# Minibinder design against Aca2

The target is the anti-CRISPR-associated protein Aca2, from Gammaproteobacteria.

Target sequence: MTHYELQALRKLLMLEVSEAAREIGDVSPRSWQYWESGRSPVPDDVANQIRNLTDMRYQLLELRTEQIEKAGKPIQLNFYRTLDDYEAVTGKRDVVSWRLTQAVAATLFAEGDVTLVEQGGLTLE

Starting minibinder sequence: MASKKSRRKRRRSASKKDREKRLFVIMLSIAIFKINRKYKRKGVDPGNNEEYYQELYEAIPEIKEIVEELFQ

A model of the two together, with the target as the first chain:
Amino acid sequence: MTHYELQALRKLLMLEVSEAAREIGDVSPRSWQYWESGRSPVPDDVANQIRNLTDMRYQLLELRTEQIEKAGKPIQLNFYRTLDDYEAVTGKRDVVSWRLTQAVAATLFAEGDVTLVEQGGLTLE
Amino acid sequence: MASKKSRRKRRRSASKKDREKRLFVIMLSIAIFKINRKYKRKGVDPGNNEEYYQELYEAIPEIKEIVEELFQ
């Protein structure tokens, strides 16, 4: 995995550098920035983990698209602006799960499949 | 419209059951990585750690339940 590919997948998952460093790399943000700048090689296990998370994003998109098509009506999705908002609804304080939910919701909105709301919409987990 | 059409084509090439199994495997792989990192931070040899094996075995039914709920 190149340093550009690592940065691209982190951004695709909507993760901040500090979040990816802690949750995926188990390193300081500075160490993660060394990987993204090409100053240090990306560890193979970190590369495999971010690929797995990216694959999960894709599978969730496929699942949610099918559910929306089966609903046969306009769908409004909750968009959790903060981890606290995500935790208040889901009971989970999980940064990566929260960011995956954002990434899926943002993509479905951008493709014209849904609208986004702060509350009262469909909950993604 | 064109992007939605393109994704729908790819989705039709895999059955719902195959997607369920794939998501389970992906989620399990993510969980195992996290558990391995947690016990590496503790400095404990996972091969002789009962808590490591307990956490690993508990992840399987937890992930199964999540996947089943997603595909209901």

All structures and binding effects described here are computed, not measured.

Trial 1. The starting design, the current lead at the outset, receives R19M/R41N. Both arginines lie in binder helix 2 and form salt bridges, R19 with target E66 and R41 with target D26. The variant underperforms in silico and is dropped. M19 rests against target E62 and L63, and N41 hydrogen-bonds to D26. These neutral contacts probably do not make up for the lost charge pairs.

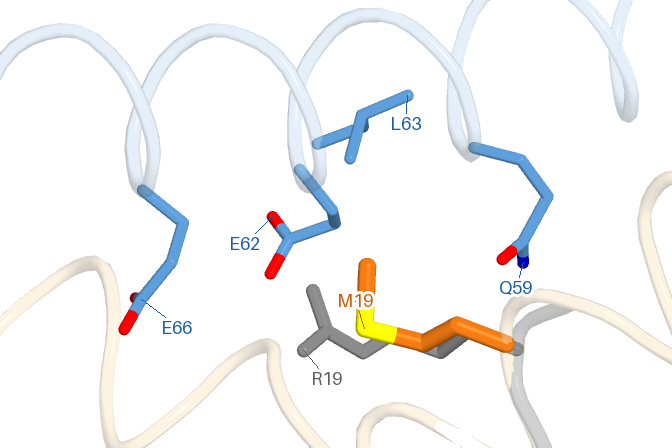
R19M near target Q59, E62, L63 and E66, with the old side chain gray, the new one orange and target residues blue. Each close-up shows one of several predicted models, with close polar atoms joined by dashes; the discussion ignores those that don't recur across predictions.

Trial 2. R41H/L70D replaces the arginine paired with target D26 and a helix 3 leucine that touches target L63 and makes a backbone hydrogen bond with Q67. The pair is predicted to destabilize the complex. H41 finds no lasting partner and D70 only grazes target R64 and Q67, although binder F71 gains contact with target L60. Losing the salt bridge, putting a charge beside target leucines, or both could be responsible.

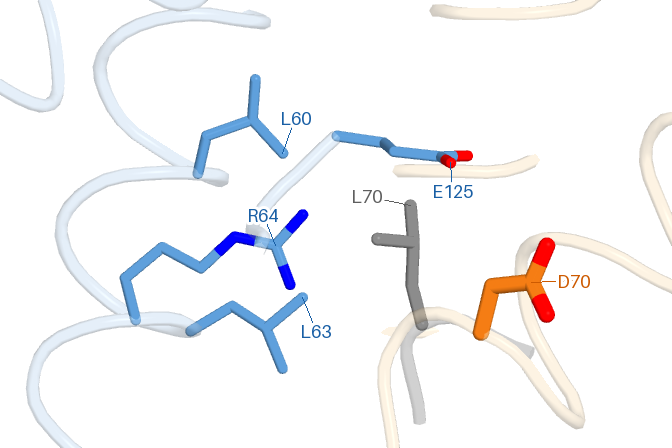
L70D with target L60, L63, R64 and E125.

Trial 3. In helix 2, K16L/R19F removes a lysine close to the like-charged target K70, along with the arginine that bridges to target E66. This design underperforms the current lead in silico. It cannot be placed reliably on the target, so its contacts are unknown. Any relief of repulsion may be outweighed by the loss of R19.

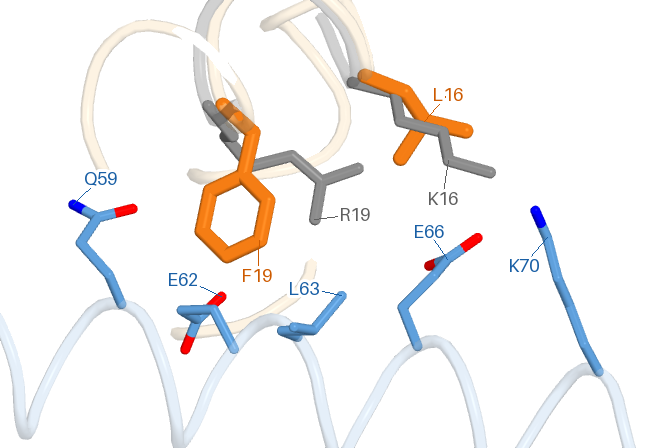
K16L/R19F with target Q59, E62, L63, E66 and K70.

Trial 4. R7W/F33S alters two helices. In helix 1, R7 hydrogen-bonds to target T65 and pairs with E111, while in helix 2, F33 lies against target D45 and Q49. The prediction is a less stable complex. No dependable binding arrangement emerges, so contacts cannot show which change is at fault.

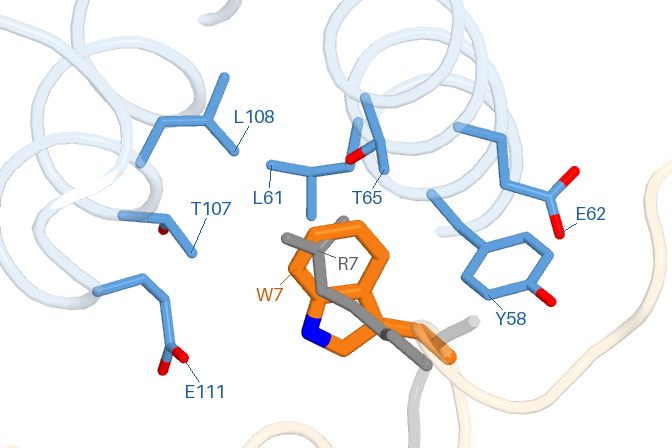
R7W among target Y58, L61, E62, T65 and E111.

Trial 5. R7V/R37M again replaces the partner of target T65 and E111, this time with a helix 2 arginine that bridges to target D45, touches D26 and hydrogen-bonds to the G25 backbone. In silico, the variant underperforms. Its position on the target is uncertain. Giving up charge pairs at both ends of the interface may be too costly, but neither change is tested alone.

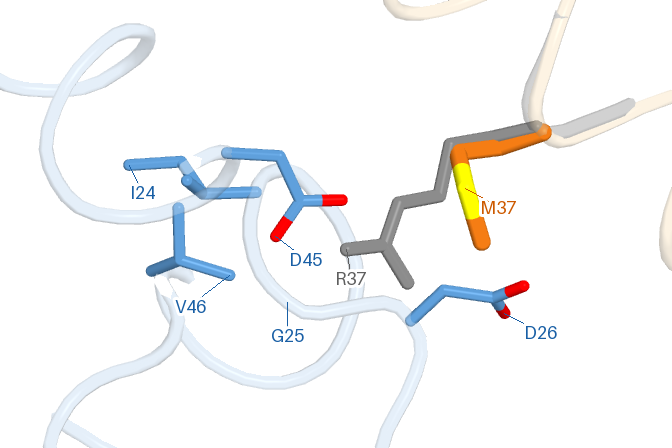
R37M, overlaid on the earlier design's pose, with target I24, G25, D26, D45 and V46.

Trial 6. R10W/R19N exchanges a helix 1 arginine that brushes target Y58 and the arginine paired with target E66. Together the changes are predicted to destabilize the complex. W10 makes no persistent contact, and N19 hydrogen-bonds to target Q59. The binder shifts, gaining salt bridges through K4 and R11 while I26, M27 and I30 each lose packing. Every replacement of R19 so far accompanies a setback, which suggests that its charge matters, though each comes with a second change.

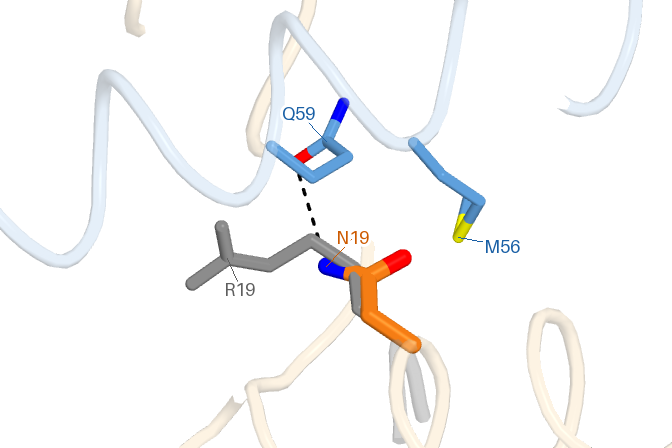
R19N with target M56 and Q59, the old binder overlaid on the new pose.

Trial 7. R10K/R11W changes neighbors in helix 1, where R10 lightly touches target Y58 and R11 forms a salt bridge with target E62. Predicted stability is about the same, and the current lead stays. K10 has no steady partner, while W11 lies against target Q59 and E62. The broad indole ring may compensate for the missing charge pair, even as binder R7 loses its bridge to target E111.

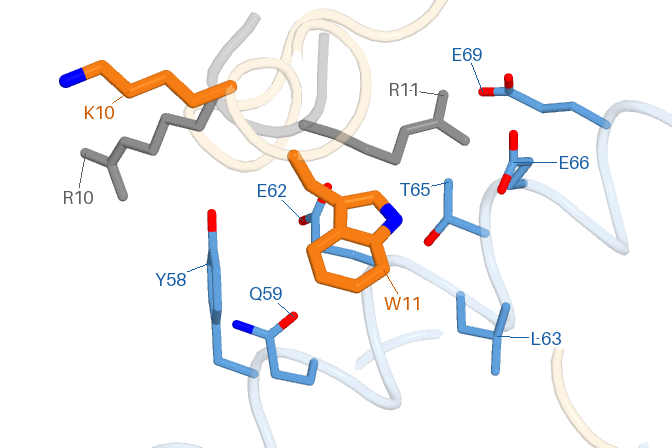
R10K/R11W with target Y58, Q59, E62 and their neighbors.

Trial 8. R11K/R22K swaps arginine for lysine at the bridge to target E62 and at a helix 2 contact with target Q59. The variant matches the current lead in silico and is not kept. K22 still meets Q59, but K11 hardly reaches E62. Binder L70 trades target L63 for L60. The salt bridge at binder position 11 appears dispensable.

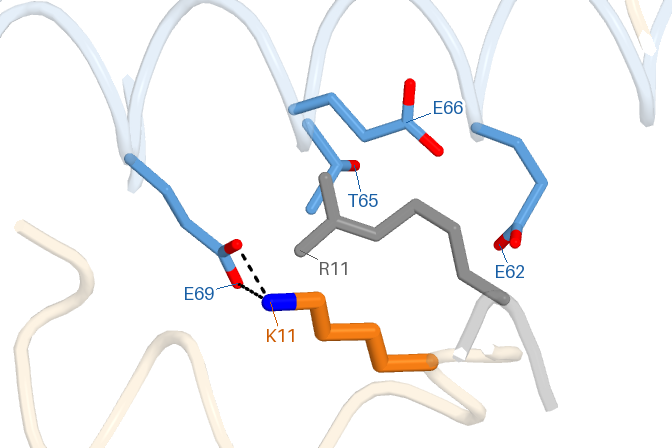
R11K beside target E62, T65, E66 and E69.

Trial 9. R7I/R11W puts hydrophobic residues in place of the helix 1 arginines that engage target T65, E111 and E62. The complex is predicted to be about as stable as before, so the starting design remains the current lead. Neither new residue holds a contact, and binder K4 loses its bridge to target D113. These interactions seem to contribute little, so losing R7 is unlikely to explain trials 4 and 5 by itself.

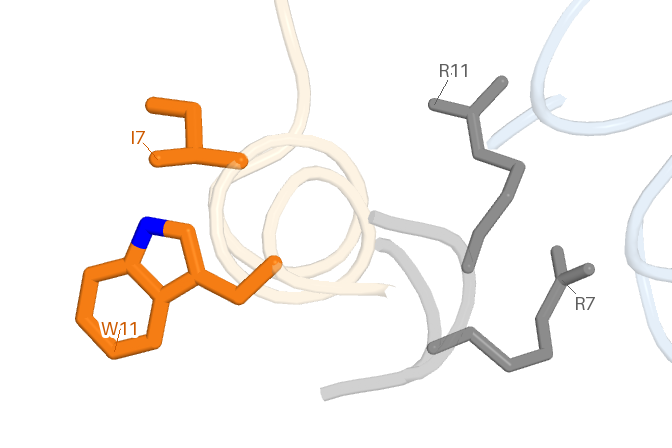
R7I/R11W, the old binder overlaid on the new pose, with no target residue near enough to draw.

Trial 10. Both changes in I26T/R37I fall in helix 2. I26 sits against target N52, D55 and M56, and R37 engages target G25, D26 and D45. The variant outperforms the starting design in silico and becomes the current lead. T26 keeps the M56 contact and adds a hydrogen bond to target Q59, while I37 leans on D26. The binder repositions, forming salt bridges from R10 to target E69 and from K40 to D26, plus a backbone hydrogen bond between L23 and Q59. Threonine plausibly suits this partly polar patch by offering both a methyl and a hydroxyl, but the credit cannot be divided between the changes.

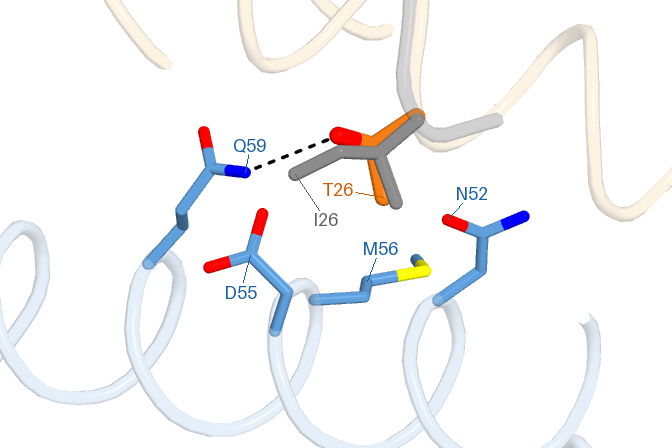
I26T with target N52, D55, M56 and Q59.

Trial 11. S3T/K17E alters the binder's N-terminal loop and the early part of helix 2, at residues with no sustained target contact. Performance in silico is essentially unchanged, and neither change is retained. T3 and E17 also stay clear of the target, which probably explains the tolerance, even of a charge reversal.

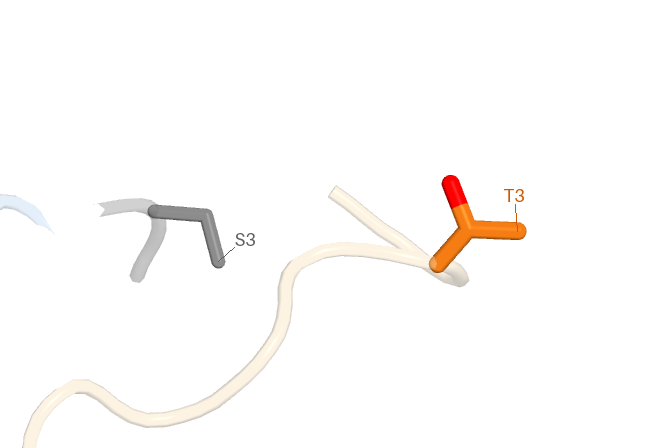
S3T, the old binder overlaid on the new pose, with no target residue within drawing range.

Trial 12. I37F/L70F introduces aromatic rings where binder I37 touches target D26 and binder L70 touches target L63. The pair is predicted to destabilize the complex severely. F37 contacts target G25 and D26, and F70 contacts target L60 and L63. However, the bridges from binder R10 and K40 disappear, as does the contact of binder F33 with target I24. The added bulk may disturb the overall fit despite the extra local packing.

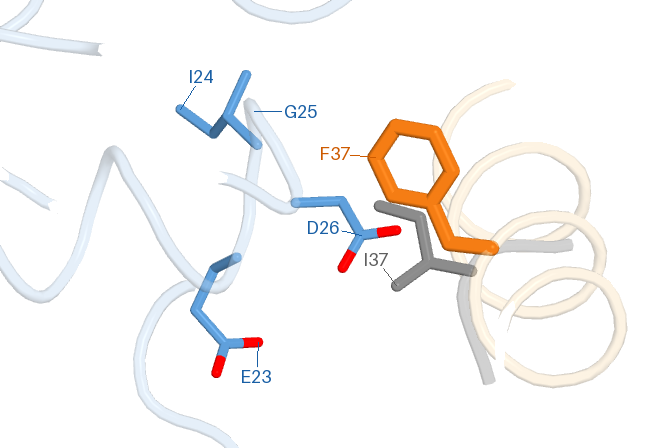
I37F beside target E23, I24, G25 and D26.

Trial 13. R8I/L23N replaces a helix 1 arginine that lies against target L61, hydrogen-bonds to T65 and pairs with E111. It also removes the helix 2 leucine that meets target Q59 through packing and a backbone hydrogen bond. The design underperforms by a wide margin in silico. It has no trustworthy placement, and one or both of the original side chains probably help anchor the binder.

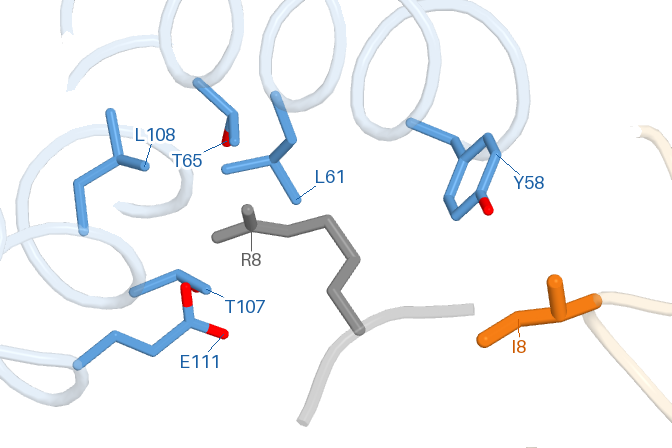
R8I, overlaid on the earlier design's pose, with target Y58, L61, T65 and E111.

Trial 14. K9Y/T26Y places tyrosines at a helix 1 lysine that skims target Y58 and at the threonine contacting target M56 and Q59. A large loss of stability is predicted. The binding geometry is too uncertain to assign new contacts. Tyrosine may be too big for a site that accommodates isoleucine or threonine, though K9Y could also contribute.

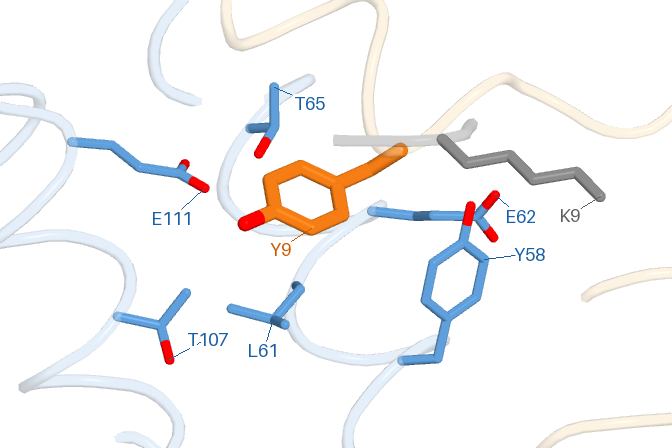
K9Y, overlaid on the earlier design's pose, with target Y58, L61, E62 and T65.

Trial 15. F33G/I66E removes the helix 2 ring lying against target I24, D45 and Q49, and puts a charge at a helix 3 position with no regular target contact. The variant outperforms the current lead in silico and replaces it. G33 scarcely meets Q49, while binder E66 forms a salt bridge with target K92. The binder shifts again: K34 switches from target D94 to E23, K9 reaches target E69, and R11 hydrogen-bonds to target Y58, while I37 and K40 lose their contacts with target D26. The new charge pair, room to settle differently, or both may account for the gain. Since the F33S variant underperforms in trial 4, a smaller residue here is no guarantee.

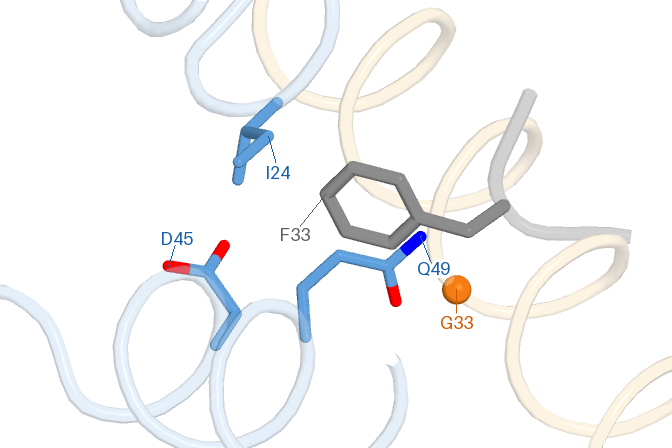
F33G with target I24, D45 and Q49.

Trial 16. K4S/R7V changes residues in the N-terminal loop and helix 1 that no longer hold the target in the current lead. Predicted stability stays level, and the changes are set aside. S4 and V7 make only glancing contact with target E111 and Y58, respectively. Binder K5 and L70 gain packing, and R11 loses its hydrogen bond to Y58. As in trial 9, R7 looks expendable.

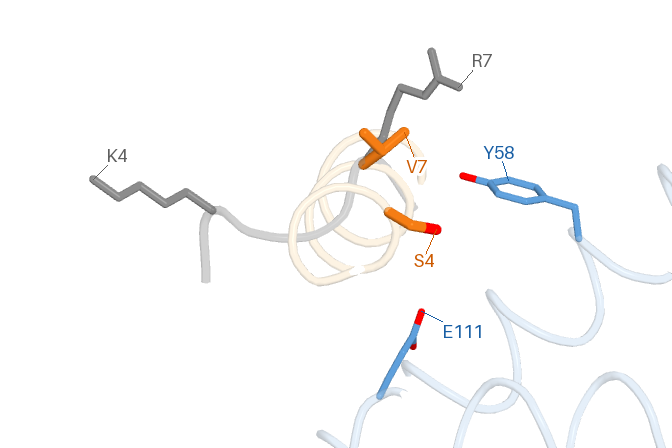
K4S/R7V with target Y58 and E111, the old binder overlaid on the new pose.

The best design comes from trial 15 and carries I26T/F33G/R37I/I66E. It far outperforms the starting design in silico, and its interface is predicted with confidence.

Final sequence: MASKKSRRKRRRSASKKDREKRLFVTMLSIAIGKINIKYKRKGVDPGNNEEYYQELYEAIPEIKEEVEELFQ

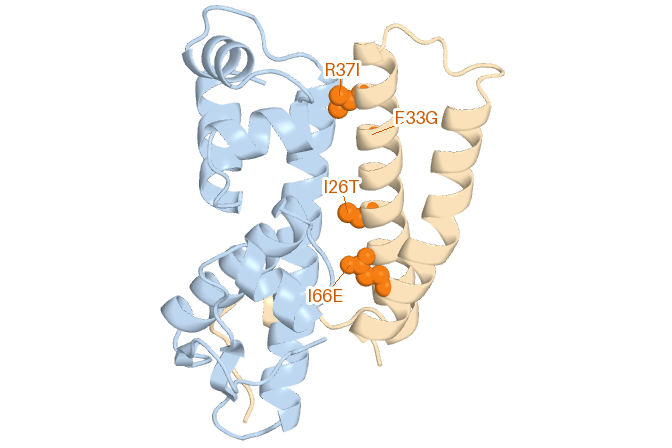
The final complex, with the target pale blue, the binder pale orange and side chains that differ from the start as orange spheres.

The predictions favor a binder whose helix 2 lays modestly sized side chains against the target's helical surface. Binder M27 and I30 cover target M56, with I30 also reaching N52 and L53. Binder R22 and L23 rest on target Q59, and the small, polar T26 hydrogen-bonds to target D55 and Q59. Binder G33 and I37, each introduced alongside another change, sit near target Q49. In helix 3, F71 supplies a hydrophobic contact with target L63.

Around this center, the predictions favor complementary charges. Binder R8 pairs with target E111, K9 and R12 with target E69, R19 with target E66, K34 with target E23, and K40 with target D45. Binder R41 engages the target's G25 to V27 stretch, and the acidic binder E66 meets target K92. Not every salt bridge counts, as those from binder positions 4, 7 and 11 can go at little predicted cost.

On the evidence of paired changes, the predictions argue against removing the positive charge at binder positions 8, 19 or 41, making L23 polar or L70 acidic, and placing aromatic rings at positions 26, 37 or 70.